Engineer: The target is an FMN-dependent NADH:quinone oxidoreductase from Alphaproteobacteria, possibly a single domain of it, and the binder is a nanobody.

Target sequence: MSTLLHISASSRTANSRSRRLGQRASERICAAHPALKLCRRDLTQPFLPHPDEAFVEASLRPALNRTADDRAALALSESLIAELEVSDLLVIDFPMYNFAVPSSLKAWLDLVLRPNRTFRVTAKGKIGALADRPAICIMAAGGRFDGPQAQPDFATPYLRHALQTIGIGSSQFFIFDRAGRAQHQETDRDFDRWIGGLLRTIRPGHAPLRQSLPSSEPH

Starting nanobody: QWQLVESGGGLVQAGGSLRLSCTASGFTSGLLLMGWYRQTAGNEREWVAFILSSGETIYADSVKGRFTISRDNAKNTVYLQMNSLKPEDTAVYYCAARDGYTRPGERSGTYWGQGTPVTVSS

How does this design sit on the target?

Analyst: The structures and binding effects here are all computed, and none is measured. Numbering runs sequentially along each chain, without an antibody scheme.

The nanobody covers a target helix, the loop after it and the next strand. On the helix, binder L32 and L33 of CDR1 and L52 of CDR2 lie against target E27, to which binder S53 hydrogen-bonds. Binder E56 forms a salt bridge with target R24. From the framework, F50 rests on target A31, Y37 hydrogen-bonds to the A31 backbone, and W112 touches target P34. In CDR3, R98 and T110 hydrogen-bond to the backbone of the target loop, while S108 pairs backbone to backbone with target L38 in the strand.

Engineer: What does S54->W do in the binder's CDR2?

Analyst: It is predicted to be severely damaging. The serine only grazes target R24, yet with tryptophan the nanobody has no reliable placement on the target. Perhaps the large ring cannot fit beside the helix, but that is an inference. The starting design remains the parent sequence, the best so far, on which each candidate is built.

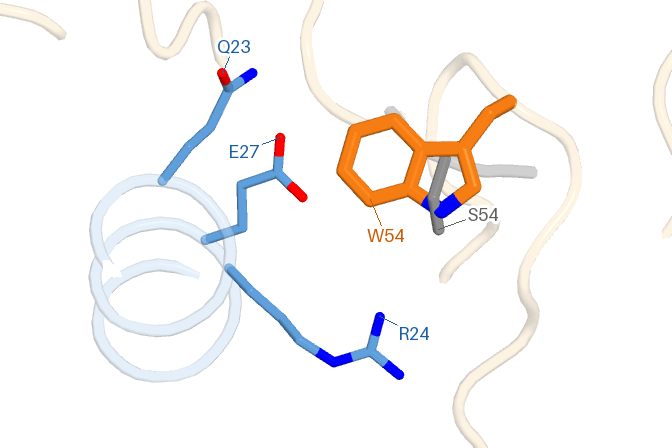
Binder S54->W, laid onto the parent sequence's pose near target Q23, R24 and E27, with the old side chain gray, the new one orange and target residues blue. These views use one predicted model apiece and draw its polar contacts as dashes; a bond that most other predictions lack is treated as absent in the text.

Engineer: And S54->M at the same position?

Analyst: This replacement is also predicted to be very harmful. The light touch on target R24 gives way to an uncertain pose. Methionine is flexible, so ring rigidity cannot be the whole explanation; a larger nonpolar side chain may simply suit this charged spot poorly. The parent sequence is unchanged.

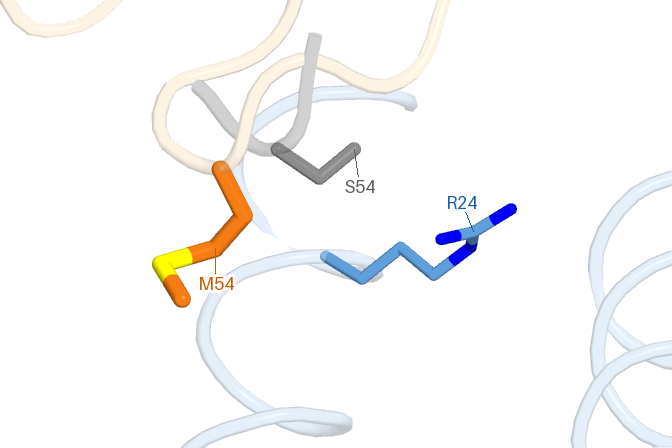
Binder S54->M beside target R24.

Engineer: How does a candidate with both T102->L and G109->E in CDR3 fare?

Analyst: Together they are predicted to be helpful. Binder T102 has no consistent target contact, whereas leucine settles against target L38 and R40, plausibly using the hydrocarbon part of the arginine. Binder G109 hardly reaches target K37, whereas glutamate lies along it and forms a salt bridge. Both changes make chemical sense, but this candidate cannot divide the credit. Both enter the parent sequence.

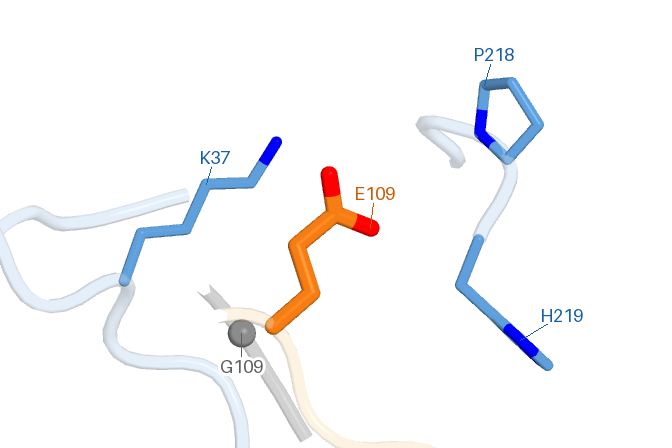
Binder G109->E with target K37, P218 and H219.

Engineer: What about E109->Y with T110->I, also in CDR3?

Analyst: The pair is predicted to be harmful. Tyrosine still leans on target K37 but loses the salt bridge. Isoleucine still touches target P34 but has no hydroxyl to bond with its backbone. Binder L32 also loses contact with target E27. Trading two polar interactions for packing alone is a likely cause, though their shares are unknown, and neither replacement is kept.

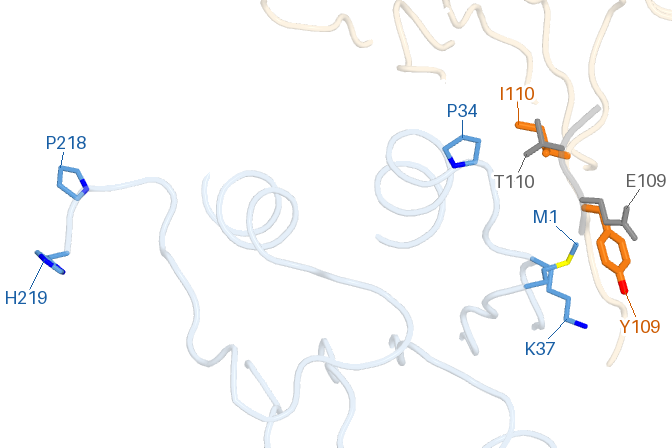
Binder E109->Y and T110->I among target residues including P34 and K37.

Engineer: Over in CDR1, what comes of L32->F?

Analyst: It is predicted to be tolerated, leaving the design about level with the parent sequence. Leucine rests on target E27, and phenylalanine keeps that contact while also reaching target L38. The added contact brings no evident gain, so L32 stays.

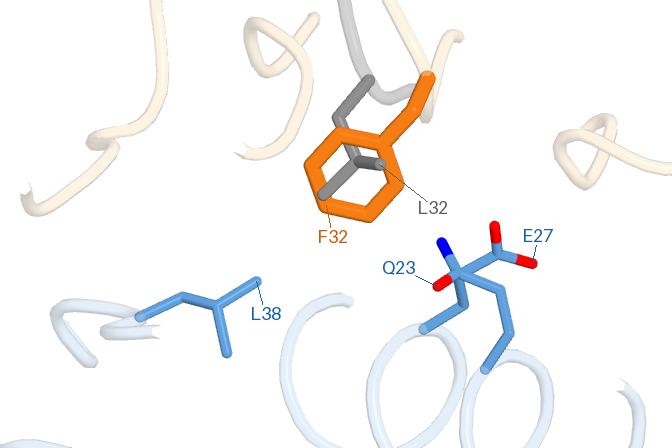
Binder L32->F near target Q23, E27 and L38.

Engineer: And the framework replacement F50->N?

Analyst: That one is predicted to be highly damaging. Phenylalanine covers target A31 on the helix, and with asparagine no dependable pose emerges. Alanine offers a small nonpolar surface that a flat ring can cover well, which a short polar amide probably cannot do. The parent sequence keeps F50.

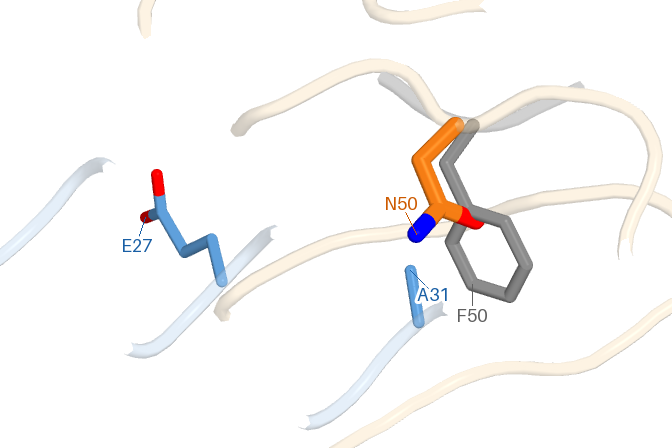
Binder F50->N with target E27 and A31.

Engineer: Back in CDR3, what happens with R98->N and R107->I together?

Analyst: This candidate is predicted to be very harmful. In the parent sequence, binder R98 lies against target C30 and hydrogen-bonds to the backbone of target P34 and L36. Binder R107 touches target K37 despite their like charges. With both replaced, the nanobody cannot be placed with confidence. Losing the R98 bonds is a plausible cause, but this pair alone cannot establish it. Both arginines stay.

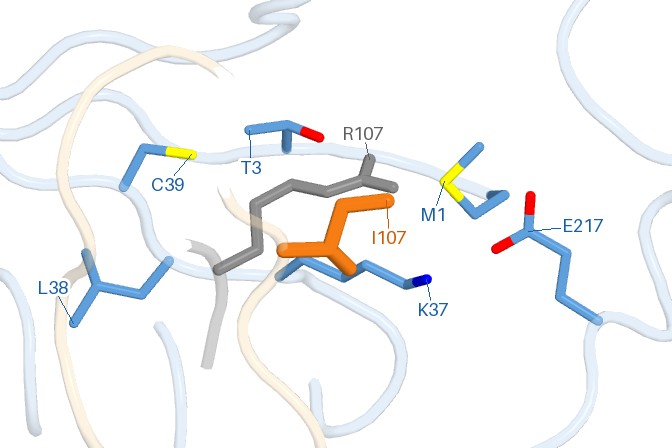
Binder R107->I, laid onto the parent sequence's pose near target T3, K37, L38 and C39.

Engineer: What does S54->D do in CDR2?

Analyst: Aspartate there is predicted to be advantageous. Serine has no lasting target contact in this parent sequence, while aspartate makes a salt bridge with target R24. Elsewhere, binder G105 gains a backbone hydrogen bond with target R40, and binder L32 comes off target E27. Set beside tryptophan and methionine, this suggests that the position suits a short side chain whose charge complements the arginine. D54 joins the parent sequence.

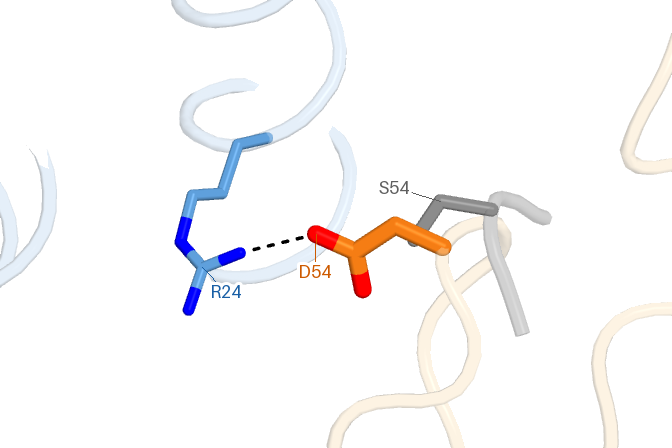
Binder S54->D beside target R24.

Engineer: How does E109->Y fare on its own?

Analyst: Alone, it is predicted to be damaging. Both side chains lie against target K37, but only glutamate forms the salt bridge. Binder T110 is intact this time, so the tyrosine is enough to cause a setback, probably through the lost charge pairing. E109 is retained.

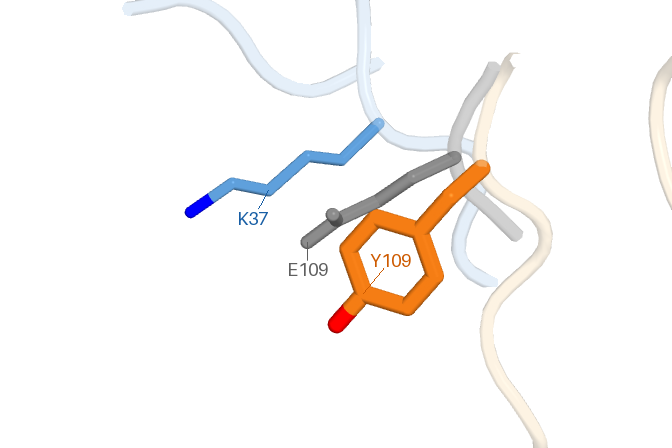
Binder E109->Y beside target K37.

Engineer: And R107->I by itself?

Analyst: It is predicted to be harmless, with essentially no change. Arginine holds a positive charge close to target K37; isoleucine removes it and nestles against target K37 and C39. That looks favorable, and the contacts do not explain the lack of gain. The result does point to R98->N as the likelier problem in the earlier pair, although the parent sequence has since changed. R107 stays.

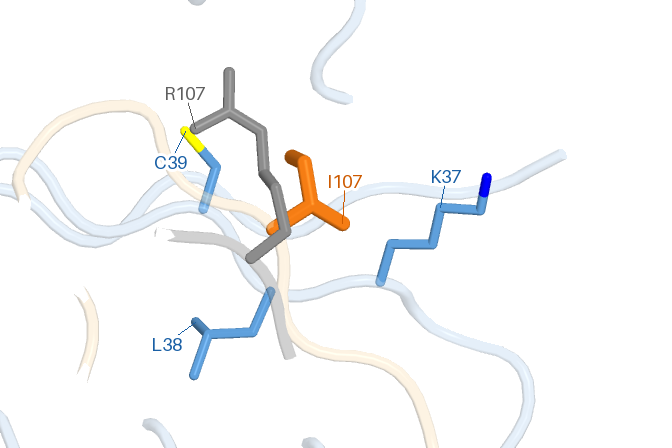
Binder R107->I with target K37, L38 and C39.

Engineer: What is the effect of E56->Q in CDR2?

Analyst: The replacement is predicted to be tolerated, neither better nor worse. Glutamate bridges to target R24 but also sits near the negative target D192. Neutral glutamine gives up the bridge and hydrogen-bonds to D192 instead. The loss and gain may roughly cancel, and the parent sequence keeps E56.

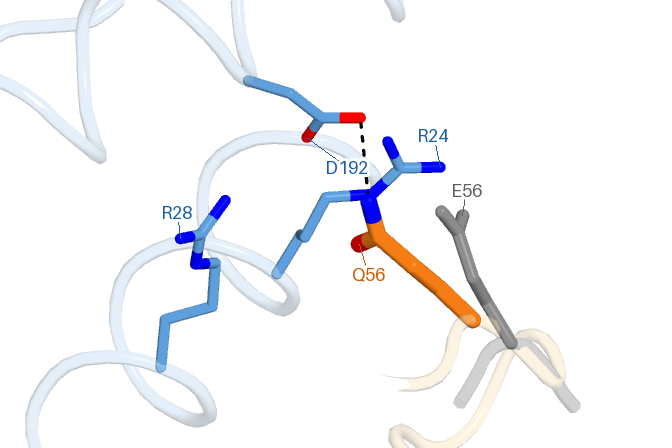
Binder E56->Q with target R24, R28 and D192.

Engineer: What about E109->W in CDR3?

Analyst: Tryptophan is predicted to be severely harmful. Like tyrosine, it keeps contact with target K37 without the salt bridge. Its bulk might account for the larger penalty, though the contacts do not distinguish the two rings. Both results suggest that an aromatic surface is a poor substitute for negative charge here, and E109 remains.

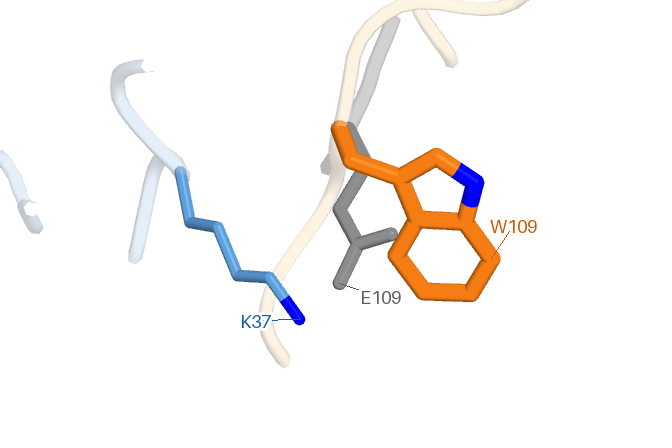
Binder E109->W beside target K37.

Engineer: And R98->F in the same loop?

Analyst: This is predicted to be very damaging. Arginine rests on target C30 and bonds to the backbone of target P34 and L36, while the phenylalanine candidate has no trustworthy pose. Backbone carbonyls accept hydrogen bonds, which arginine can donate at long reach. Phenylalanine cannot donate, and the earlier asparagine is much shorter, so the position probably needs both length and donors. R98 is kept.

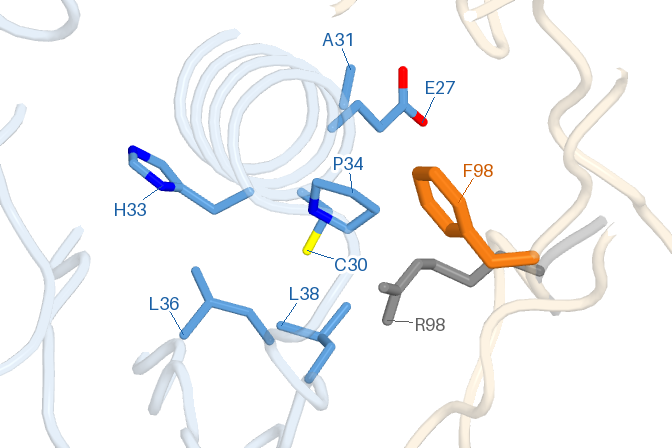
Binder R98->F among target residues including C30, P34 and L36.

Engineer: What comes of P104->N, further along CDR3?

Analyst: It is predicted to be helpful. Proline touches only target Q45. Asparagine lies against target R41 and D42 and hydrogen-bonds to the backbone of target D42 and Q45. The neighboring backbone bond between binder G105 and target R40 disappears, but the new interactions appear to outweigh it. An amide can donate and accept hydrogen bonds, which likely suits the backbone available where the strand ends. N104 is carried forward.

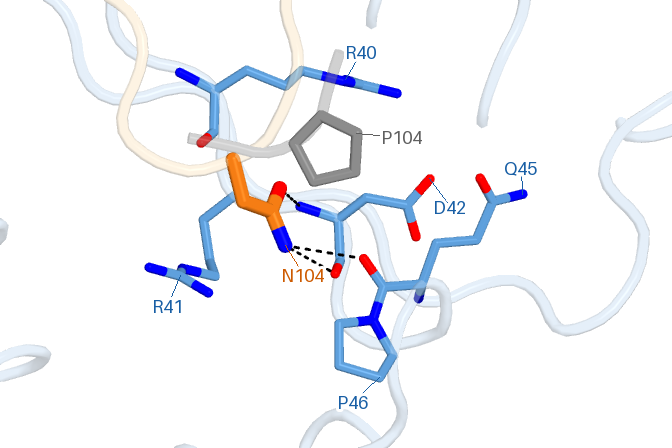
Binder P104->N with target R40, R41, D42, Q45 and P46.

Engineer: Which design is best overall?

Analyst: The one carrying S54->D, T102->L, P104->N and G109->E. It is predicted to bind far better than the start, with a confidently modelled interface.

Final nanobody: QWQLVESGGGLVQAGGSLRLSCTASGFTSGLLLMGWYRQTAGNEREWVAFILSDGETIYADSVKGRFTISRDNAKNTVYLQMNSLKPEDTAVYYCAARDGYLRNGERSETYWGQGTPVTVSS

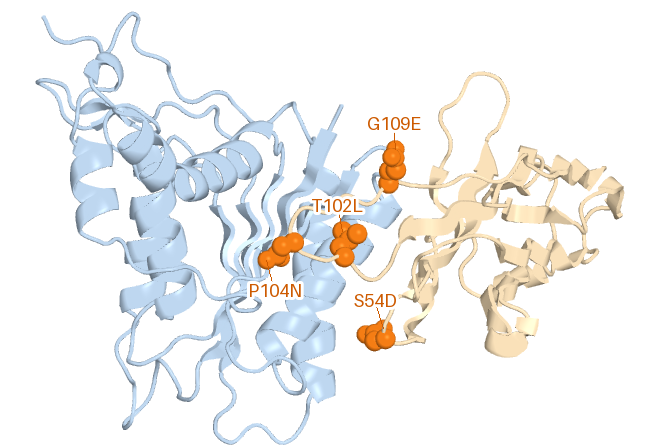
The whole final complex, with the target pale blue, the binder pale orange and the side chains that differ from the start as orange spheres.

Engineer: So what does this target want from a binder?

Analyst: At the center, the predictions favor an aromatic F50 over target A31 and a long hydrogen-bond donor, R98, reaching the backbone of target P34 and L36. Binder Y37, T110 and W112 surround that patch, S53 bonds to target E27, and S108 pairs with the strand, though no candidate tests these individually.

Around that center, they favor acidic side chains facing the target's positive ones: binder D54 by target R24, and binder E109 by target K37, although the final model shows the latter pair packing without the salt bridge. Toward the strand's end, they favor an amide at binder 104 and are compatible with a leucine at 102, whose own contribution is not isolated.

Binder positions 32, 56 and 107 accept the replacements tried, without benefit. The predictions argue against large nonpolar side chains at binder 54, aromatics at 109, a small polar residue at 50 and giving up the arginine at 98.